# Side-chain changes in a minibinder for ubiquitin carboxyl-terminal hydrolase 2

The target was ubiquitin carboxyl-terminal hydrolase 2.

Target sequence: MWSKYLEREDSKIVDVFVGQLKSSLTCSHCGFCSTVFDPFWDLSLPIAKQGYGDVSLMDCMRLFTKEDVLDGDEKPTCYRCKARRRCTKKFTIQKFPKILVLHLKRFSEARRTSKLSTFVNFPMKDLDLREFASQHSNAVYNLYAVSNHSGTTMGGHYTAYCRSPSSGEWYTFNDSRVTPMSSSQVRSSDAYVLFYELASSSRM

Starting binder: MSDEYPSYEERLKKREEVEKKMVELIGEIRKLAPIPEEIVDALVRRTKKKLRRARRIEDIEMIFVEFIAILFYFANN

Structure prediction before any mutation:
Amino acid sequence: MWSKYLEREDSKIVDVFVGQLKSSLTCSHCGFCSTVFDPFWDLSLPIAKQGYGDVSLMDCMRLFTKEDVLDGDEKPTCYRCKARRRCTKKFTIQKFPKILVLHLKRFSEARRTSKLSTFVNFPMKDLDLREFASQHSNAVYNLYAVSNHSGTTMGGHYTAYCRSPSSGEWYTFNDSRVTPMSSSQVRSSDAYVLFYELASSSRM
Amino acid sequence: MSDEYPSYEERLKKREEVEKKMVELIGEIRKLAPIPEEIVDALVRRTKKKLRRARRIEDIEMIFVEFIAILFYFANN
């Protein structure tokens, strides 16, 4: 009884944050496409290399969903062939969560002493992710919170910026201190995790 | 600041510090908006589980900041 009650309340949080990824694996030899659907609580986005202009959040999303070739030592076993084959793998989003959590991969195991401080240009409003959908979906989002890190990988300080949905006001959270802030200061190179809320229905 | 992989004792102390801050922050956010107790309990339980699995001090601190963002979302729903 009590564990089912707790699971029900935990389910309310899950229902807000859990989306579904569709992983498509296509055999280059026989063309068989196997599909797996996995839940996700967040997406860990690689930071796109800076070329001409700023790195955008959309660039990072496109890198995350880019078709990847699995060859050589990474060749999977094709379900139909029953043999290791060159395959292509692609992620698409099958179910968009009410709250989309995007982690920017600023720290990698390969770079044990450094953090990527690249500014990622993320929108405050109207993040349109429909190009990444596996099916027709309402996938337009507005930013409501940002987790920040300043300093080095050896140490530093974490803060949050959150927008009240009732007032529209932004607040800085520094430990247990809550203070108002200007929305013009929300976007910075310190941003580490982005919290996007699904916008009210607009276009279907 | 230490640049070494933290000991179990160091992780435990940091985890306990964060858990205390979580209680204080729940109180501060409730000054701004009501939060259903069942949501708070579920979120605290989930966050404590993540804290127990964290191996680095910065991971523990990141978990706390994510707790803030999630708690604040539910404070208005």

All structures and binding outcomes here were computational predictions, not measurements.

## E66->W + A69->W

In the binder's third helix, E66 grazed target F195, while A69 rested against it and made a backbone hydrogen bond to target Y144. The predicted outcome of two tryptophans was a loss of binding, so the starting design remained the incumbent.

W66 reached target F17, W41, D42 and V101, and W69 added target A145, S147 and C162. However, binder I68 and F72 lost touch with target A160 and S164, respectively. Together, the large rings may have crowded the helix.

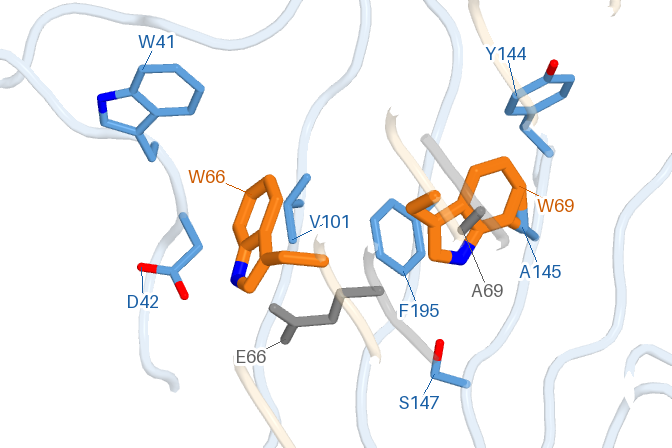
E66->W + A69->W, with old side chains gray, new ones orange, and target residues including W41, Y144 and F195 blue. Only one of the repeated predictions is pictured each time, with dashes for its possible hydrogen bonds; the description keeps to bonds found in a majority of the models.

## R46->T + F74->M

Binder R46 lay against target W41, and binder F74 against target I13. In simulations, this variant was predicted to bind less favorably than the incumbent.

T46 only brushed target D10, while M74 still met I13. Losing either arginine's reach or the aromatic ring could have been responsible.

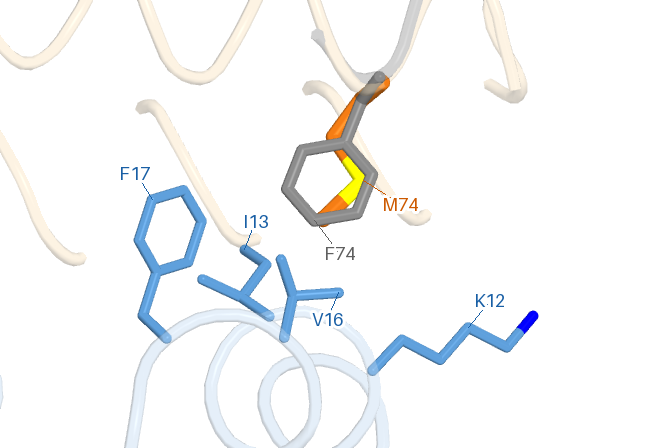
F74->M beside target K12, I13, V16 and F17.

## R56->M + F72->L

Binder loop residue R56 had no lasting target contact, whereas F72, in the third helix, nestled among target C162, R163, S164, Y171 and F173. With both replaced, predicted binding went down.

M56 found no partner, L72 kept only C162 and F173, and binder I68 slipped off target A160. Leucine probably covered this patch less well than a flat ring, although neither change was tested alone.

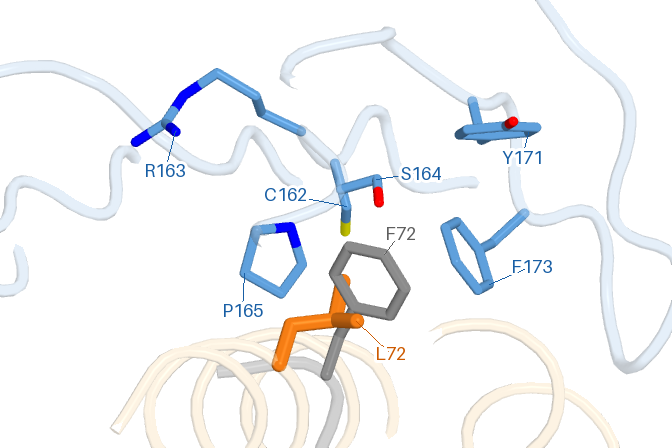
F72->L with target C162, R163, S164, Y171 and F173.

## A69->I

Binder A69 offered only a methyl group to target F195, alongside its backbone bond to target Y144. The isoleucine variant behaved as an improved binder in the predictions and became the incumbent.

I69 kept both interactions and also pressed against target Y144, A145, A160 and C162. Binder Y73 gained a backbone hydrogen bond to Y144, though binder I68 lost A160. Isoleucine likely filled a largely hydrophobic hollow that alanine had left partly empty.

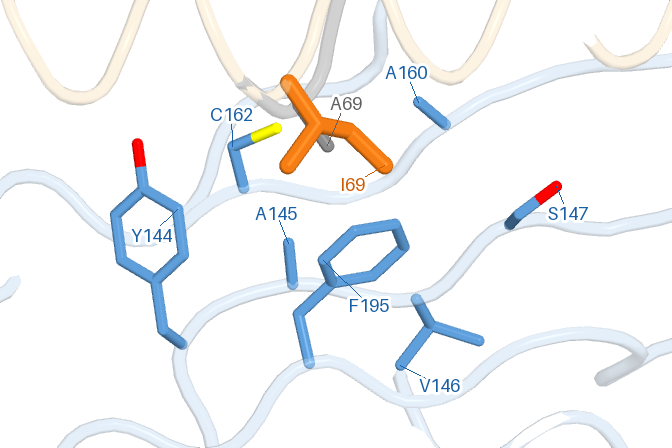
A69->I among target Y144, A145, A160, C162 and F195.

## L25->V

L25, in the binder's first helix, leaned on target F173 and S176. Applied to the incumbent, valine was predicted to favor binding, and it was carried forward with I69.

V25 touched the same residues, and the gains appeared elsewhere: binder L32 met target Y171, I69 met target S147, and binder N76 hydrogen-bonded to target S166. The shorter side chain may have let the binder settle closer.

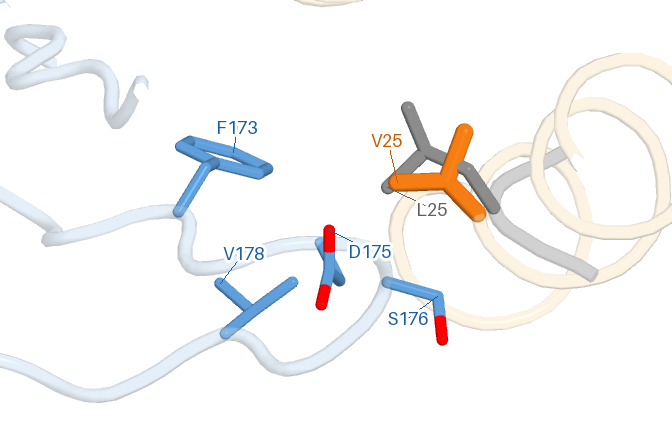
L25->V near target F173, D175, S176 and V178.

## E38->N

E38, in the binder's second helix, had no consistent target partner in the incumbent. After the change to asparagine, the modelled binder held on about as tightly as before, and the incumbent stayed.

N38 hydrogen-bonded to target E9, but binder N76 lost its bond to target S166, and binder R56 approached the similarly charged target R112. These effects may have cancelled.

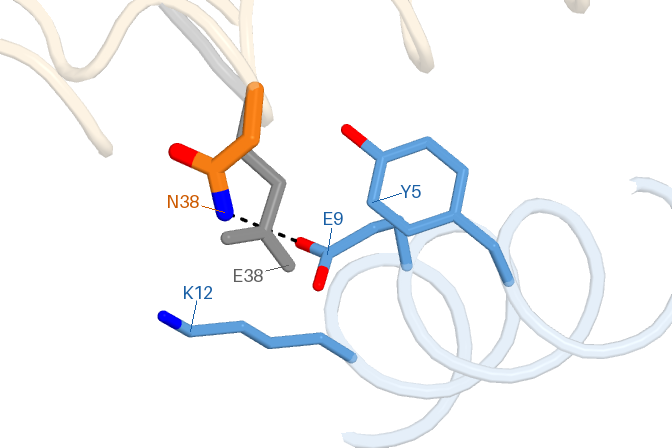
E38->N beside target Y5, E9 and K12.

## N76->F

Near the binder's C-terminus, N76 hydrogen-bonded to target S164 and S166 and touched P165 between them. The computed outcome of phenylalanine was no real change in binding, so it was not kept.

F76 lay against S164 and P165. On this target loop, nonpolar contact apparently made up for the lost hydrogen bonds.

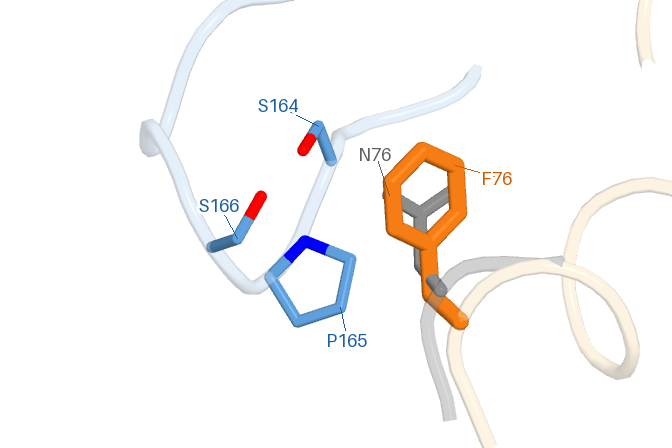
N76->F against target S164, P165 and S166.

## E38->W

Binder E38, still without a regular partner, became tryptophan. In simulations, this variant was predicted to bind about as favorably as the incumbent and was set aside.

The ring rested on target E9 and K12. Those charged side chains probably offered little hydrophobic burial to reward it.

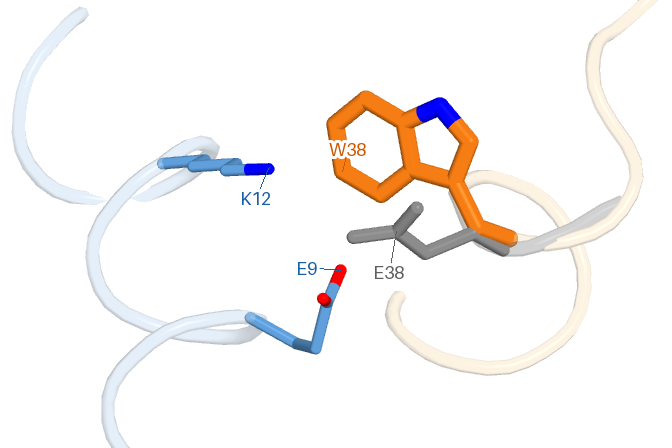
E38->W next to target E9 and K12.

## E58->W + F74->L

In the binder's third helix, E58 touched target Y158, and F74 touched target I13 and V16. With this pair of changes, predicted binding fell.

W58 added target F107 and Y192, and binder E38 hydrogen-bonded to target Y5. Meanwhile, L74 lost V16, and binder N76 lost its bond to target S166. Both variants lacking F74 fared worse, hinting that its ring mattered, but each carried a second change.

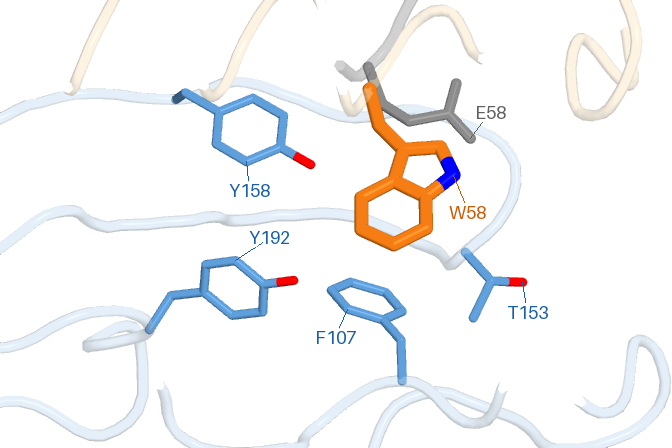
E58->W with target F107, T153, Y158 and Y192.

## E24->R + E61->L

Binder E24 hydrogen-bonded to target S176, and binder E61 sat against target Y158. The modelled variant behaved as a binder equivalent to the incumbent, which stayed.

R24 only skimmed S176, while L61 preserved the Y158 contact, suggesting that this contact needed no charge. Elsewhere, binder R45 and F72 gained hydrogen bonds while E58 and N76 lost interactions, perhaps an even trade.

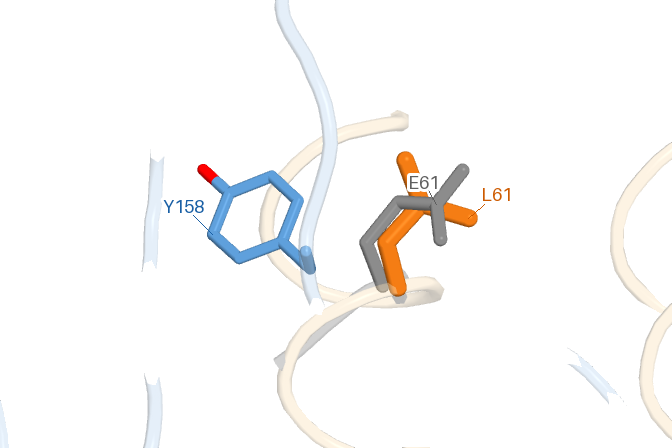
E61->L beside target Y158.

## E28->I

E28, in the binder's first helix, contacted target V178. Applied to the incumbent, isoleucine was predicted to disfavor binding.

I28 touched target S176 instead. Binder V25 lost target F173, and binder L32 and F72 both lost target Y171. The branched side chain may have nudged the binder off this aromatic patch.

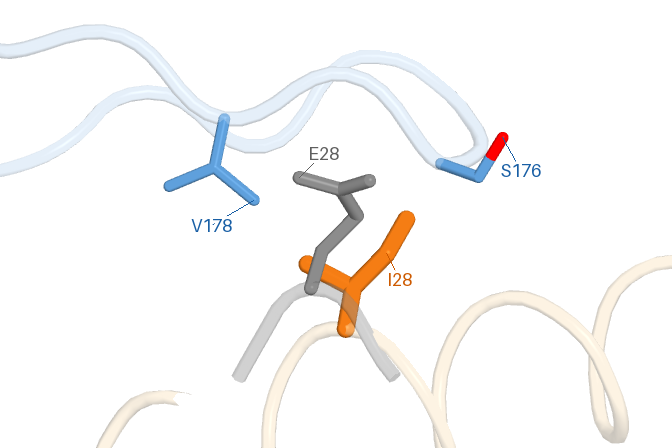
E28->I near target S176 and V178.

## Y73->V

Binder Y73, late in the third helix, spanned target V16, I99 and Y144. After the change to valine, the binder was predicted to hold on more loosely than the incumbent.

V73 retained I99 and Y144, including the backbone bond, but missed V16. Binder I69 lost packing against target Y144 and C162, and binder R46 left target W41. Despite new contacts from binder E24 and F72, valine seemed too short to replace the ring.

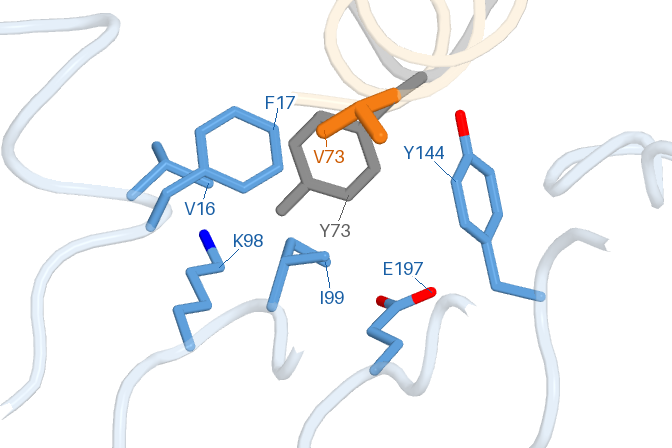
Y73->V among target V16, F17, I99 and Y144.

## A42->Q

A42, in the binder's second helix, made glancing contact with target D10 and I13. The predicted outcome of glutamine was essentially unchanged binding, so alanine stayed.

Q42 brushed the target from E9 through I13 without engaging firmly, suggesting spare room but no strong partner.

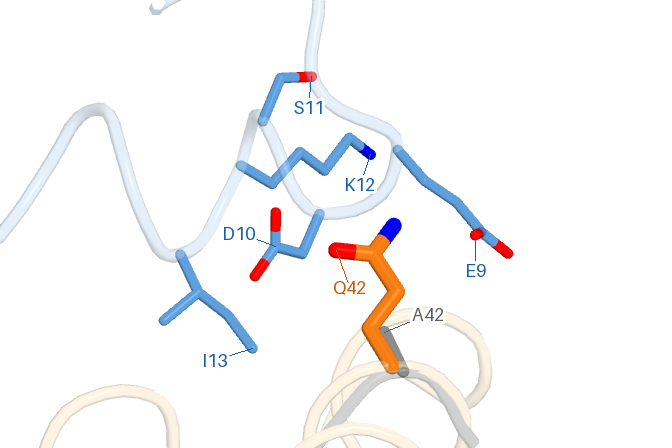
A42->Q alongside target E9 through I13.

## L32->R + I68->Y

Binder L32 rested on target Y171, and binder I68 on target F173. In simulations, this variant was predicted to bind far less favorably than the incumbent.

R32 made no lasting contact. Y68 kept F173 and hydrogen-bonded to the backbone of target D175, but binder V25 lost target F173 and S176, and binder E58 lost target Y158. Added charge, added bulk or both may have disrupted the fit around the target's aromatic rings.

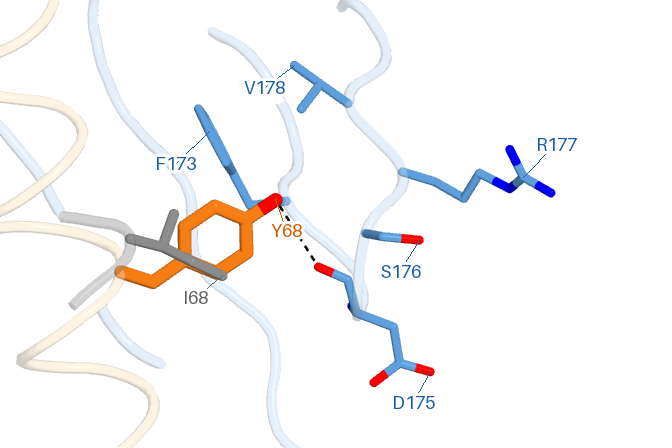
I68->Y with target F173, D175, S176 and V178.

## E38->N + R45->E

In the binder's second helix, E38 lacked a stable contact, while R45 formed a salt bridge with target D10. With both changed, predicted binding went up, and this variant became the incumbent.

N38 touched target Y5 and hydrogen-bonded to target E9, E45 lay against target L6, and binder D41 gained packing and a hydrogen bond with Y5. Since E38->N alone had been neutral, R45->E made the difference, either independently or together with N38. The helix may have settled better against Y5, though the contacts did not fully explain why giving up a salt bridge helped.

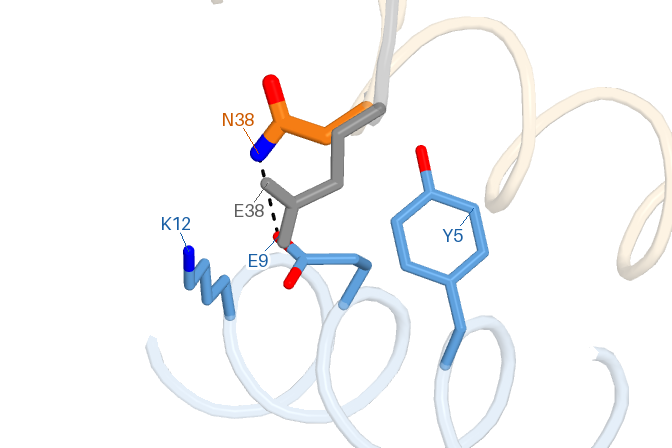
E38->N with target Y5, E9 and K12.

## E4->D

E4, in the binder's N-terminal loop, formed a salt bridge with target R112. The aspartate variant behaved as the incumbent's equal in the predictions and was not adopted.

The shorter D4 lost that contact, suggesting that the salt bridge had contributed little.

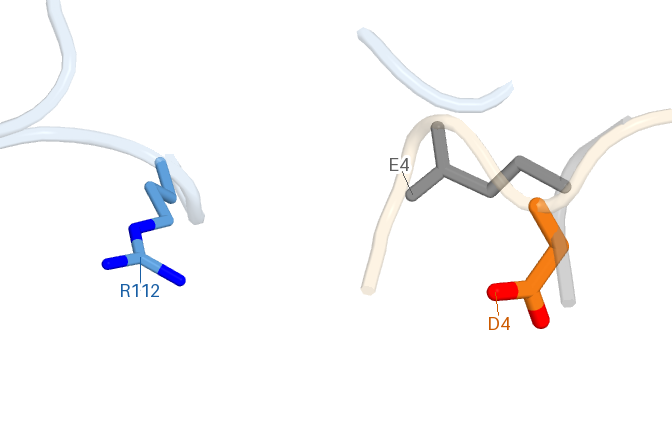
E4->D near target R112.

## What the predictions favored

The best design combined L25->V + E38->N + R45->E + A69->I. Its predicted binding was far better than that of the starting design, and its interface was modelled with confidence.

Final sequence: MSDEYPSYEERLKKREEVEKKMVEVIGEIRKLAPIPENIVDALVERTKKKLRRARRIEDIEMIFVEFIIILFYFANN

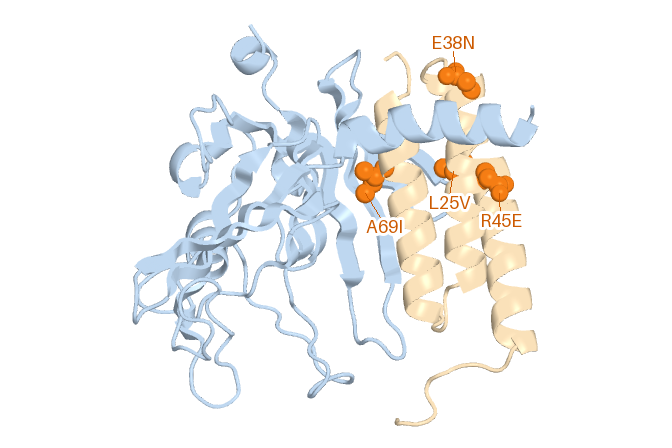
The final complex, with the target pale blue, the binder pale orange, and side chains that differ from the start as orange spheres.

The predictions favored a hydrophobic third helix as the binder's core. Isoleucine suited position 69, against target Y144, A160, C162 and F195. Aromatic rings were preferred at 73 and probably at 72 and 74, which were changed only in paired variants. Around target Y171 and F173, the best design used aliphatic V25, I29, L32 and I68, with E28 retained nearby. Along the target helix bearing Y5, L6 and E9, it used polar N38, D41 and E45.

The predictions argued against shrinking the binder's aromatic anchors, placing isoleucine at 28, pairing tryptophans at 66 and 69, and especially combining R32 with Y68. Binder positions 4, 24, 38, 42, 61 and 76 tolerated the replacements tried. Extra contacts from a larger side chain were no guarantee of a predicted gain, particularly when neighboring residues lost theirs.